The target is a 2'-5' RNA ligase superfamily protein from Actinomycetes: MSAELAQAVGDDERPLVVTLALDDVSQQRLDGLRRAHFPADRNHLPAHVTLFHALPGRRVRSVRHLLADAAQEVGSFDVRVGEVMRLGRGTALRLASGELEALHARLLSRLRTELGDDALTAQDRHRLRPHVTVQNKVDPARARALAERLEVEVSPWTARAAALELWRYDGGPWSPVETLHLPSP

The starting design is a 65-residue minibinder: DDDDDDLFELFKEQLKEEIKEMEEKIKELEEKMKKDHSEDSEKLFRKAESYLQFLKYALDILEES

Modelled complex:
């Protein structure tokens, strides 16, 4: 890359992804469901709860600071997990928490102010529908069969939200940037 | 809820359209840069290229989620 190209692209433009980390037991359970049901040749990620899918990579310092501030202000909280959410060509488990909704709305408001609306995708500007995907990229009949089975087999449970995680997307597995722990009350 | 699949397809289509628009914009900026040779026009072109790459990655993330 020429010196002019390096200067123009010198900031890392790879998108940032923000996820919510749950307690280890819940994470292991959700990872098990994803390994069992996500097509193996398409399954490149562990189970995850995405809060923002593609933030501008050049703004990593601003995003980190906003996440750190929010993590300290909110702390850890309980999240109800396990209601089945149908994705058409997939199946997910829904998360439910007023604290999560408030955290997301707070982060979105601050990201809009700091980065500008043009920096956010339509998906990231939308109200959060928090979930963990356990199956995707299958035909609708297969997705419906799994959803019906999970409605019987999975009893909802209470998980603990433990951290905000910041990742960089690079065309493969996500690269970790930082974990911002939610302190216990 | 079947609404989640429709919303996913809407976001994907919007992103594809934005990619197409940016590809057209980049062609215009490239022609300006070649005629102008200014540092400012080169910066605009390179920023647009970086933003296009960002949009393509955003589409990959959406399709992989």
């Amino acid at each position: 890359m020429s010196a002019e190209l390096a200067q123009a692209v010198g900031d890392d433009e790879r998108p940032l992804v923000v996820t919510l980390a749950l307690d280890d037991v819940s994470q292991q359970r959700l990872d098990g469901l994803r390994r069992a049901h996500f097509p193996a040749d398409r399954n490149h990620l562990p189970a995850h709860v995405t809060l923002f899918h593609a933030l501008p990579g050049r703004r990593v310092r601003s995003v980190r600071h906003l996440l750190a501030d929010a993590a300290q202000e909110v702390g850890s909280f309980d999240v109800r997990v396990g209601e089945v959410m149908r994705l058409g060509r997939g199946t997910a488990l829904r998360l439910a928490s007023g604290e999560l909704e408030a955290l997301h709305a707070r982060l979105l408001s601050r990201l809009r102010t700091e980065l500008g609306d043009d920096a956010l995708t339509a998906q990231d500007r939308h109200r959060l529908r928090p979930h963990v995907t356990v199956q995707n990229k299958v035909d609708p009949a297969r997705a419906r069969a799994l959803a019906e089975r999970l409605e019987v087999e999975v009893s909802p449970w209470t998980a603990r939200a433990a951290a905000l995680e910041l990742w960089r997307y690079d065309g493969g597995p996500w690269s970790p940037v930082e974990t911002l722990h939610l302190p216990s009350p | 809820d079947d609404d989640d699949d429709d919303l996913f397809e809407l976001f994907k289509e919007q992103l594809k359209e934005e990619i197409k628009e940016m590809e057209e914009k980049i062609k215009e900026l490239e022609e300006k840069m070649k005629k102008d040779h200014s540092e400012d026009s080169e910066k605009l072109f390179r920023k647009a290229e970086s933003y296009l790459q960002f949009l393509k990655y955003a589409l990959d993330i959406l399709e992989e989620s």

The binder meets the site with two helices. Its acidic N-terminus and first helix lie against target Met85, Leu87 and the stretch from Ala122 to Arg129, while its second helix covers a surface that includes target Pro15, His53, Ala54 and Tyr169. Every structure and binding outcome described here comes from computation, not measurement. Each mutant is made from, and compared with, the best design up to that point, called the baseline.

The Y57F mutant is predicted to bind about as tightly as the starting design, which remains the baseline. Tyr57, in the binder's second helix, rests against target Arg14, Pro15 and Tyr169. Phenylalanine keeps Pro15 and Tyr169 but loses Arg14, and binder Ser50 loses its contact with target Glu13. The tyrosine hydroxyl appears to contribute little.

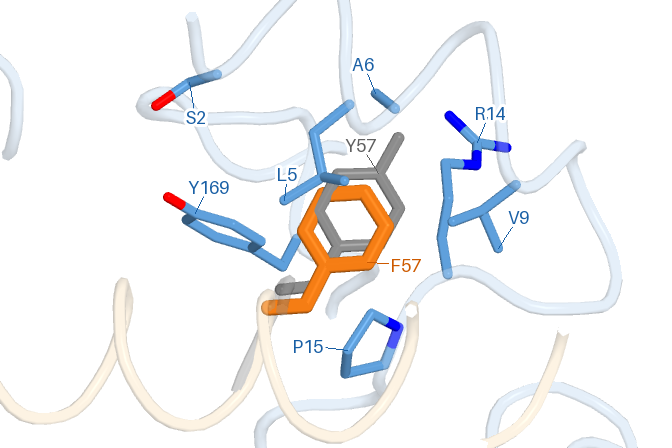
Y57F is shown with the old side chain in gray, the new one in orange and target residues, including Arg14, Pro15 and Tyr169, in blue. Each close-up shows one of several predicted models, with close polar atoms joined by dashes; the text goes by what most predictions agree on, which may be fewer bonds.

With Y57D, predicted affinity increases, and the mutant becomes the baseline. Aspartate still touches target Pro15 and Tyr169 but not Arg14, and binder Asp60 comes away from Tyr169. No new contact accounts for the gain. A short, acidic side chain may suit the neighborhood of target Arg14 better than an aromatic ring, although no salt bridge to it is modelled.

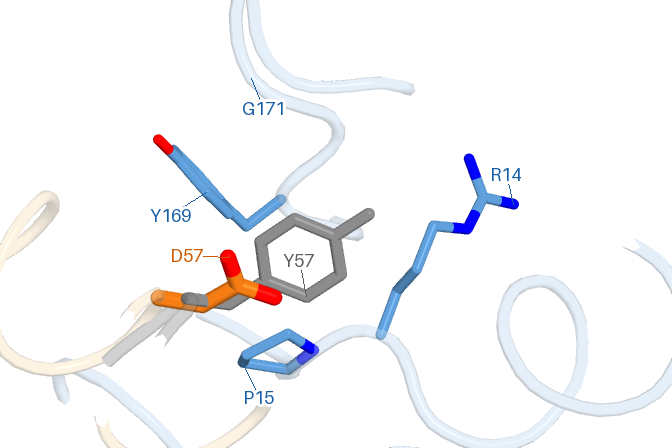
Y57D is shown with target Arg14, Pro15, Tyr169 and Gly171.

S65P is predicted to bind far more weakly and is discarded. In the baseline, the backbone of the binder's C-terminal Ser65 forms a hydrogen bond with target Thr133. The mutant cannot be placed on the target with confidence, so its contacts are unknown. Proline lacks an amide hydrogen and restricts the backbone, and either property could keep the end of the chain from fitting the site.

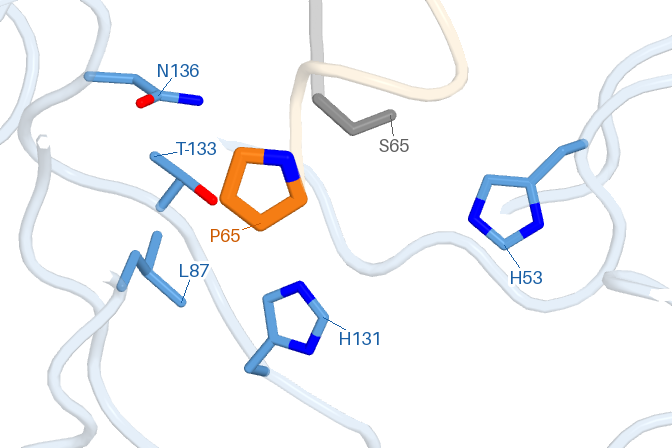
S65P is shown among target His53, Leu87, His131, Thr133 and Asn136.

Y51R is predicted to bind more tightly and is carried forward. Binder Tyr51 only grazes target Asp118, whereas arginine donates a hydrogen bond to that residue's backbone. A long, positively charged donor plausibly suits a carbonyl oxygen next to an acidic side chain. Elsewhere, binder Phe8 gains contact with target His131, and binder Asp60 returns to target Tyr169. Binder Asp4 and Leu62 lose their packing against target Arg129 and Gln123, respectively. The hydrogen bond from binder Ser65 to target Thr133 also disappears, which suggests that it is dispensable.

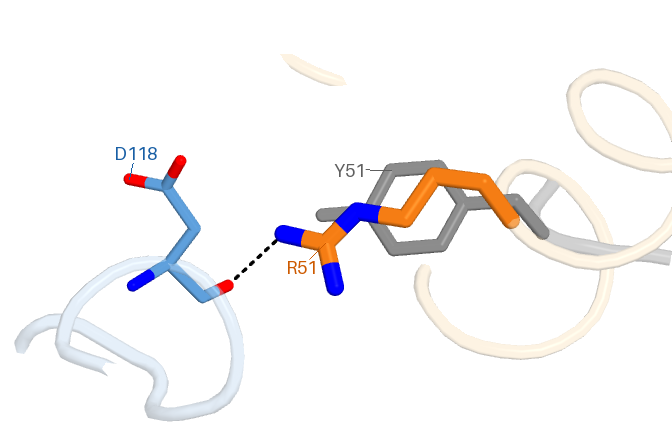
Y51R is shown beside target Asp118.

Predicted affinity decreases sharply with A58W, and the baseline is unchanged. Ala58, in the binder's second helix, lies just within reach of target Ala54 and Thr121. The tryptophan mutant yields no reliable model of the complex. The likely reading is that the helix passes too close to the target here to admit an indole ring.

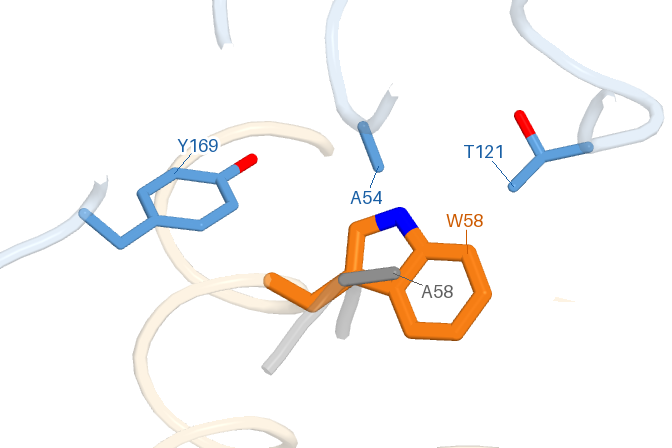
A58W is shown with target Ala54, Thr121 and Tyr169.

The mutant combining D4M, D57R and E64K is predicted to bind much more weakly and is not kept. Binder Asp4 forms salt bridges with target Arg94 and Arg129; methionine gives these up and lies against target Met85, Leu87 and Arg129. Binder Arg57 keeps target Pro15 but loses Tyr169. Binder Lys64 bonds to the backbone of target Gly171, where glutamate made only marginal contacts. Binder Phe8 also parts from target Met85, Leu87 and His131, although the second helix gains some contacts. Every substitution removes a negative charge, which may be costly at a site bearing arginines, but their individual effects cannot be separated.

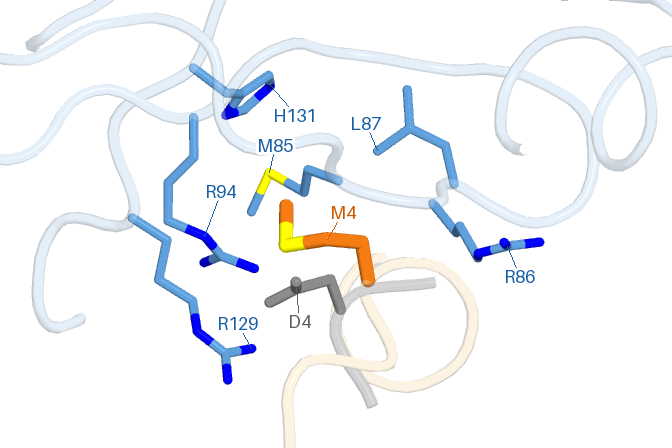
D4M is shown with target Met85, Leu87, Arg94 and Arg129 among its neighbors.

D2W leaves predicted affinity about the same and is not adopted. Asp2, in the binder's N-terminal loop, has no persistent partner on the target, and tryptophan merely brushes target Arg129. The position seems too peripheral for a large ring to find useful packing.

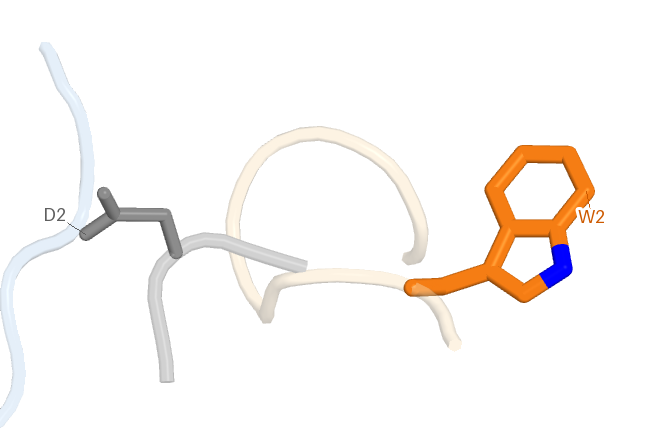
D2W is shown with the old binder laid onto the new pose and no target residue close enough to be drawn.

Together, D4E, F11Y and D57S cause a large decrease in predicted affinity, so the baseline stands. The contacts do not explain the loss. Binder Glu4 keeps the salt bridges to target Arg94 and Arg129, binder Tyr11 meets target Ala122, Gln123 and His126 as phenylalanine does, and binder Ser57 stays against target Pro15 and Tyr169. A longer acid at position 4, an added hydroxyl at 11 or the missing charge at 57 could each contribute.

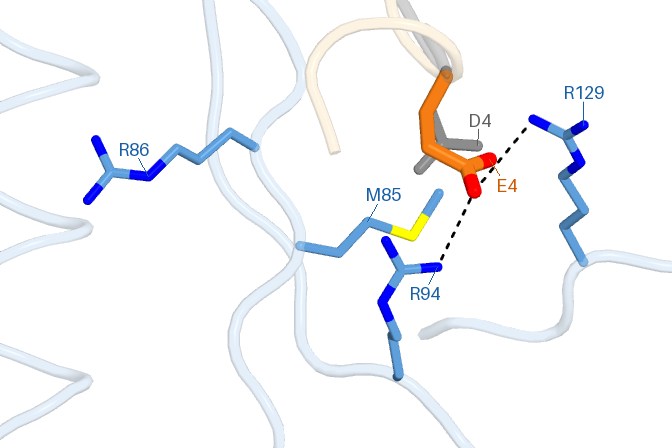
D4E is shown with target Met85, Arg86, Arg94 and Arg129.

The mutant carrying F54Y, L62Q and E63W is predicted to bind much like the baseline and does not replace it. Binder Tyr54 keeps the contacts of phenylalanine with target Pro15 and Ala54, exchanges target Leu55 for Thr121, and adds a hydrogen bond to the backbone of target Ala54. Binder Gln62 sits more fully against target Gln123 than leucine does. Binder Trp63 preserves a bond to target Lys137 that is made through the binder's backbone and so need not depend on the side chain. Binder Glu64 gains a salt bridge to target Lys137 and binder Ser65 regains target Thr133, but binder Arg51 and Asp60 lose target Asp118 and Tyr169, respectively. The gains and losses may cancel.

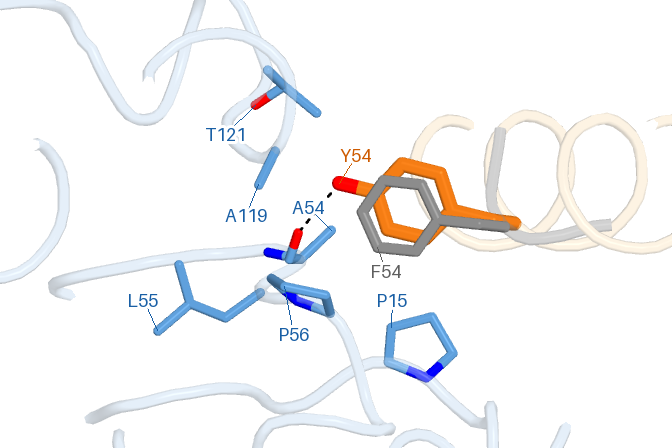
F54Y is shown with target residues including Pro15, Ala54, Leu55 and Thr121.

With S50A, predicted affinity decreases, and serine is retained. In the baseline, binder Ser50 forms a hydrogen bond with target Glu13, which alanine can only touch. Binder Phe8 also loses target Met85, while binder Ser65 regains its bond to target Thr133. Alanine may fare worse because it removes a polar interaction and offers no extra surface in exchange.

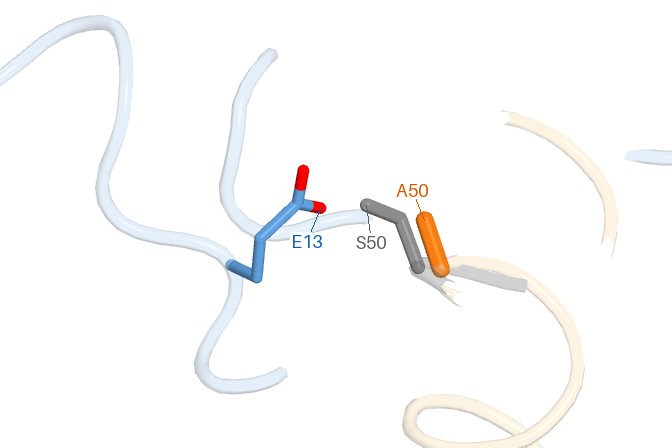
S50A is shown beside target Glu13.

The combination of D3S, D5A and L62W is predicted to bind more tightly and becomes the baseline. Contacts at the substituted binder positions hardly change: residue 3 has no steady partner, residue 5 stays against target Leu87, and residue 62 only skims target Gln123. The additions lie elsewhere, as binder Phe8 reaches target Arg129, binder Phe54 reaches target Thr121, and binder Glu64 forms a hydrogen bond with target Tyr169. Alanine is plausibly a better neighbor than aspartate for the nonpolar Leu87, but no single substitution can be credited.

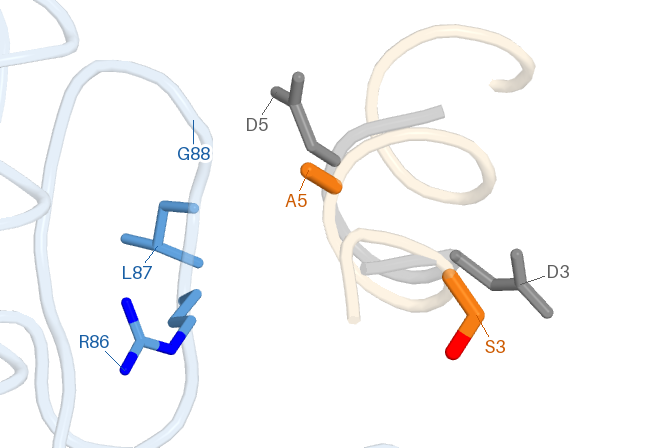
D5A and D3S are shown with target Arg86, Leu87 and Gly88.

F45Y makes no appreciable difference to predicted affinity and is not carried forward. Neither ring at this position in the binder's second helix makes lasting contact with the target, so the added hydroxyl presumably has nothing there to bond with.

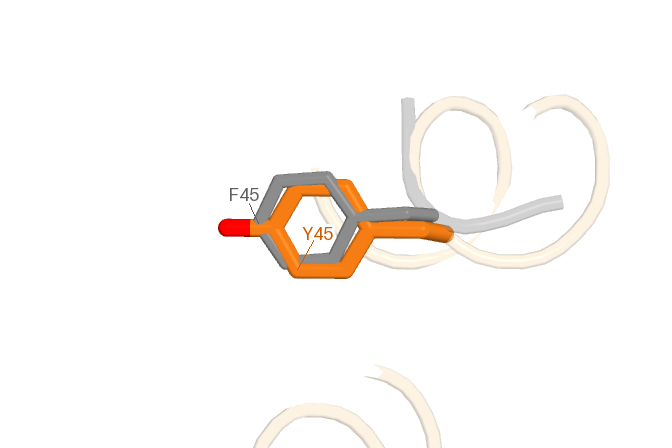
F45Y is shown with no target residue near enough to be drawn.

Predicted affinity holds roughly steady with F11L, and the baseline keeps phenylalanine. Leucine occupies the same place in the first helix, against target Ala122, Gln123 and His126. Binder Ile61 gains target Pro15 and Val17, and binder Trp62 settles against target Gln123, while binder Phe54 and Glu64 lose their links to target Thr121 and Tyr169, respectively. Nonpolar bulk appears sufficient at position 11, with or without an aromatic ring.

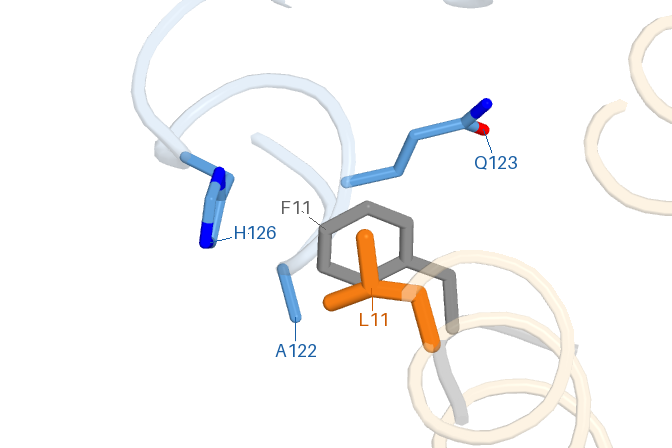
F11L is shown with target Ala122, Gln123 and His126.

The S50V mutant is predicted to bind about as well as the baseline, which stays in place. Valine replaces the hydrogen bond from binder Ser50 to target Glu13 with a packing contact. Alanine makes the same exchange on an earlier baseline and lowers predicted affinity, so the larger surface of valine may make up for the lost bond.

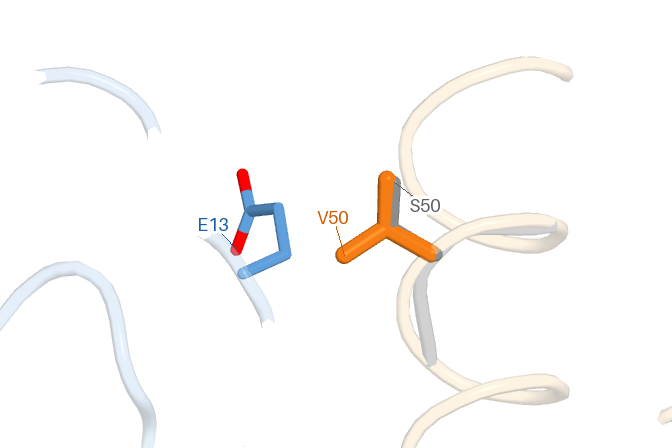
S50V is shown next to target Glu13.

With E42I, predicted affinity is essentially unchanged, and the substitution is not kept. Position 42 in the binder's second helix has no stable contact with the target as either glutamate or isoleucine, which is probably why losing this charge matters little.

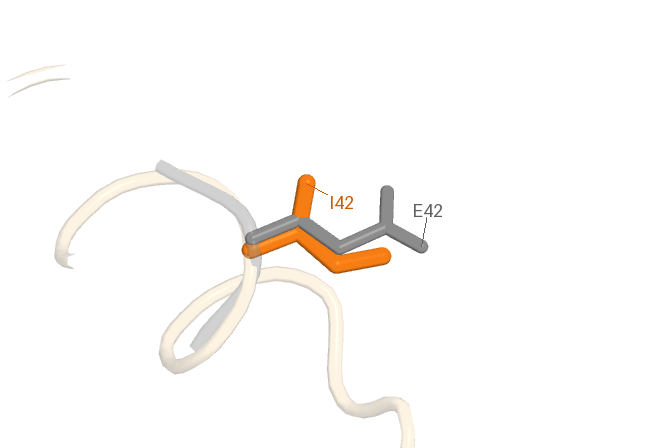
E42I is shown with no target residue within drawing distance.

The best design overall carries D3S, D5A, Y51R, Y57D and L62W, and is predicted to bind far more tightly than the starting design: DDSDADLFELFKEQLKEEIKEMEEKIKELEEKMKKDHSEDSEKLFRKAESRLQFLKDALDIWEES

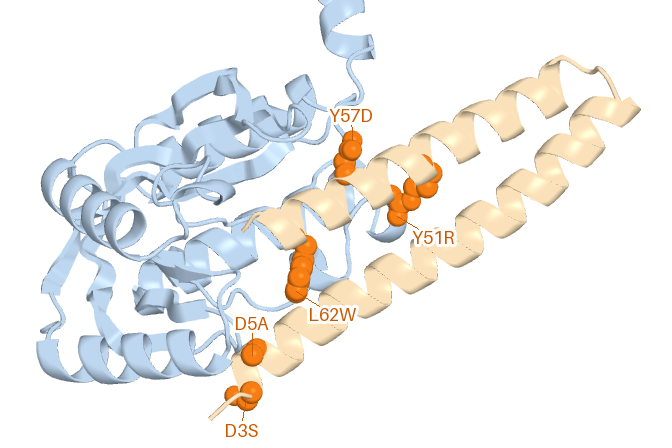
The whole final complex is shown with the target in pale blue, the binder in pale orange and the side chains that differ from the start as orange spheres.

This complex is modelled with confidence, and the predictions favor a binder that engages the target through both helices. In the first, binder Asp4 supplies an acid for target Arg94 and Arg129, and binder Ala5 a small nonpolar group for target Leu87. Binder Phe8 lies among target Met85, Leu87, Arg129 and His131, and either phenylalanine or leucine at position 11 covers target Ala122, Gln123 and His126. Binder Leu7 and Leu15 add nonpolar contacts, though their roles, like that of Phe8, rest on the model alone.

In the second helix, the predictions favor serine or valine at position 50 beside target Glu13, arginine at 51 for the backbone of target Asp118, and aspartate over an aromatic ring at 57, against target Pro15 and Tyr169. An aromatic residue at 54 and isoleucine at 61 provide the modelled packing, while binder Glu63 and Glu64 make polar contacts with target Lys137 and Tyr169, respectively. The predictions disfavor tryptophan in place of the small Ala58, proline at 65 and alanine at 50. They also argue against replacing the aspartates at 4 and 57 together, although both such mutants carry a further substitution. The changes tried at positions 2, 42 and 45, at or beyond the edge of the interface, offer no predicted benefit.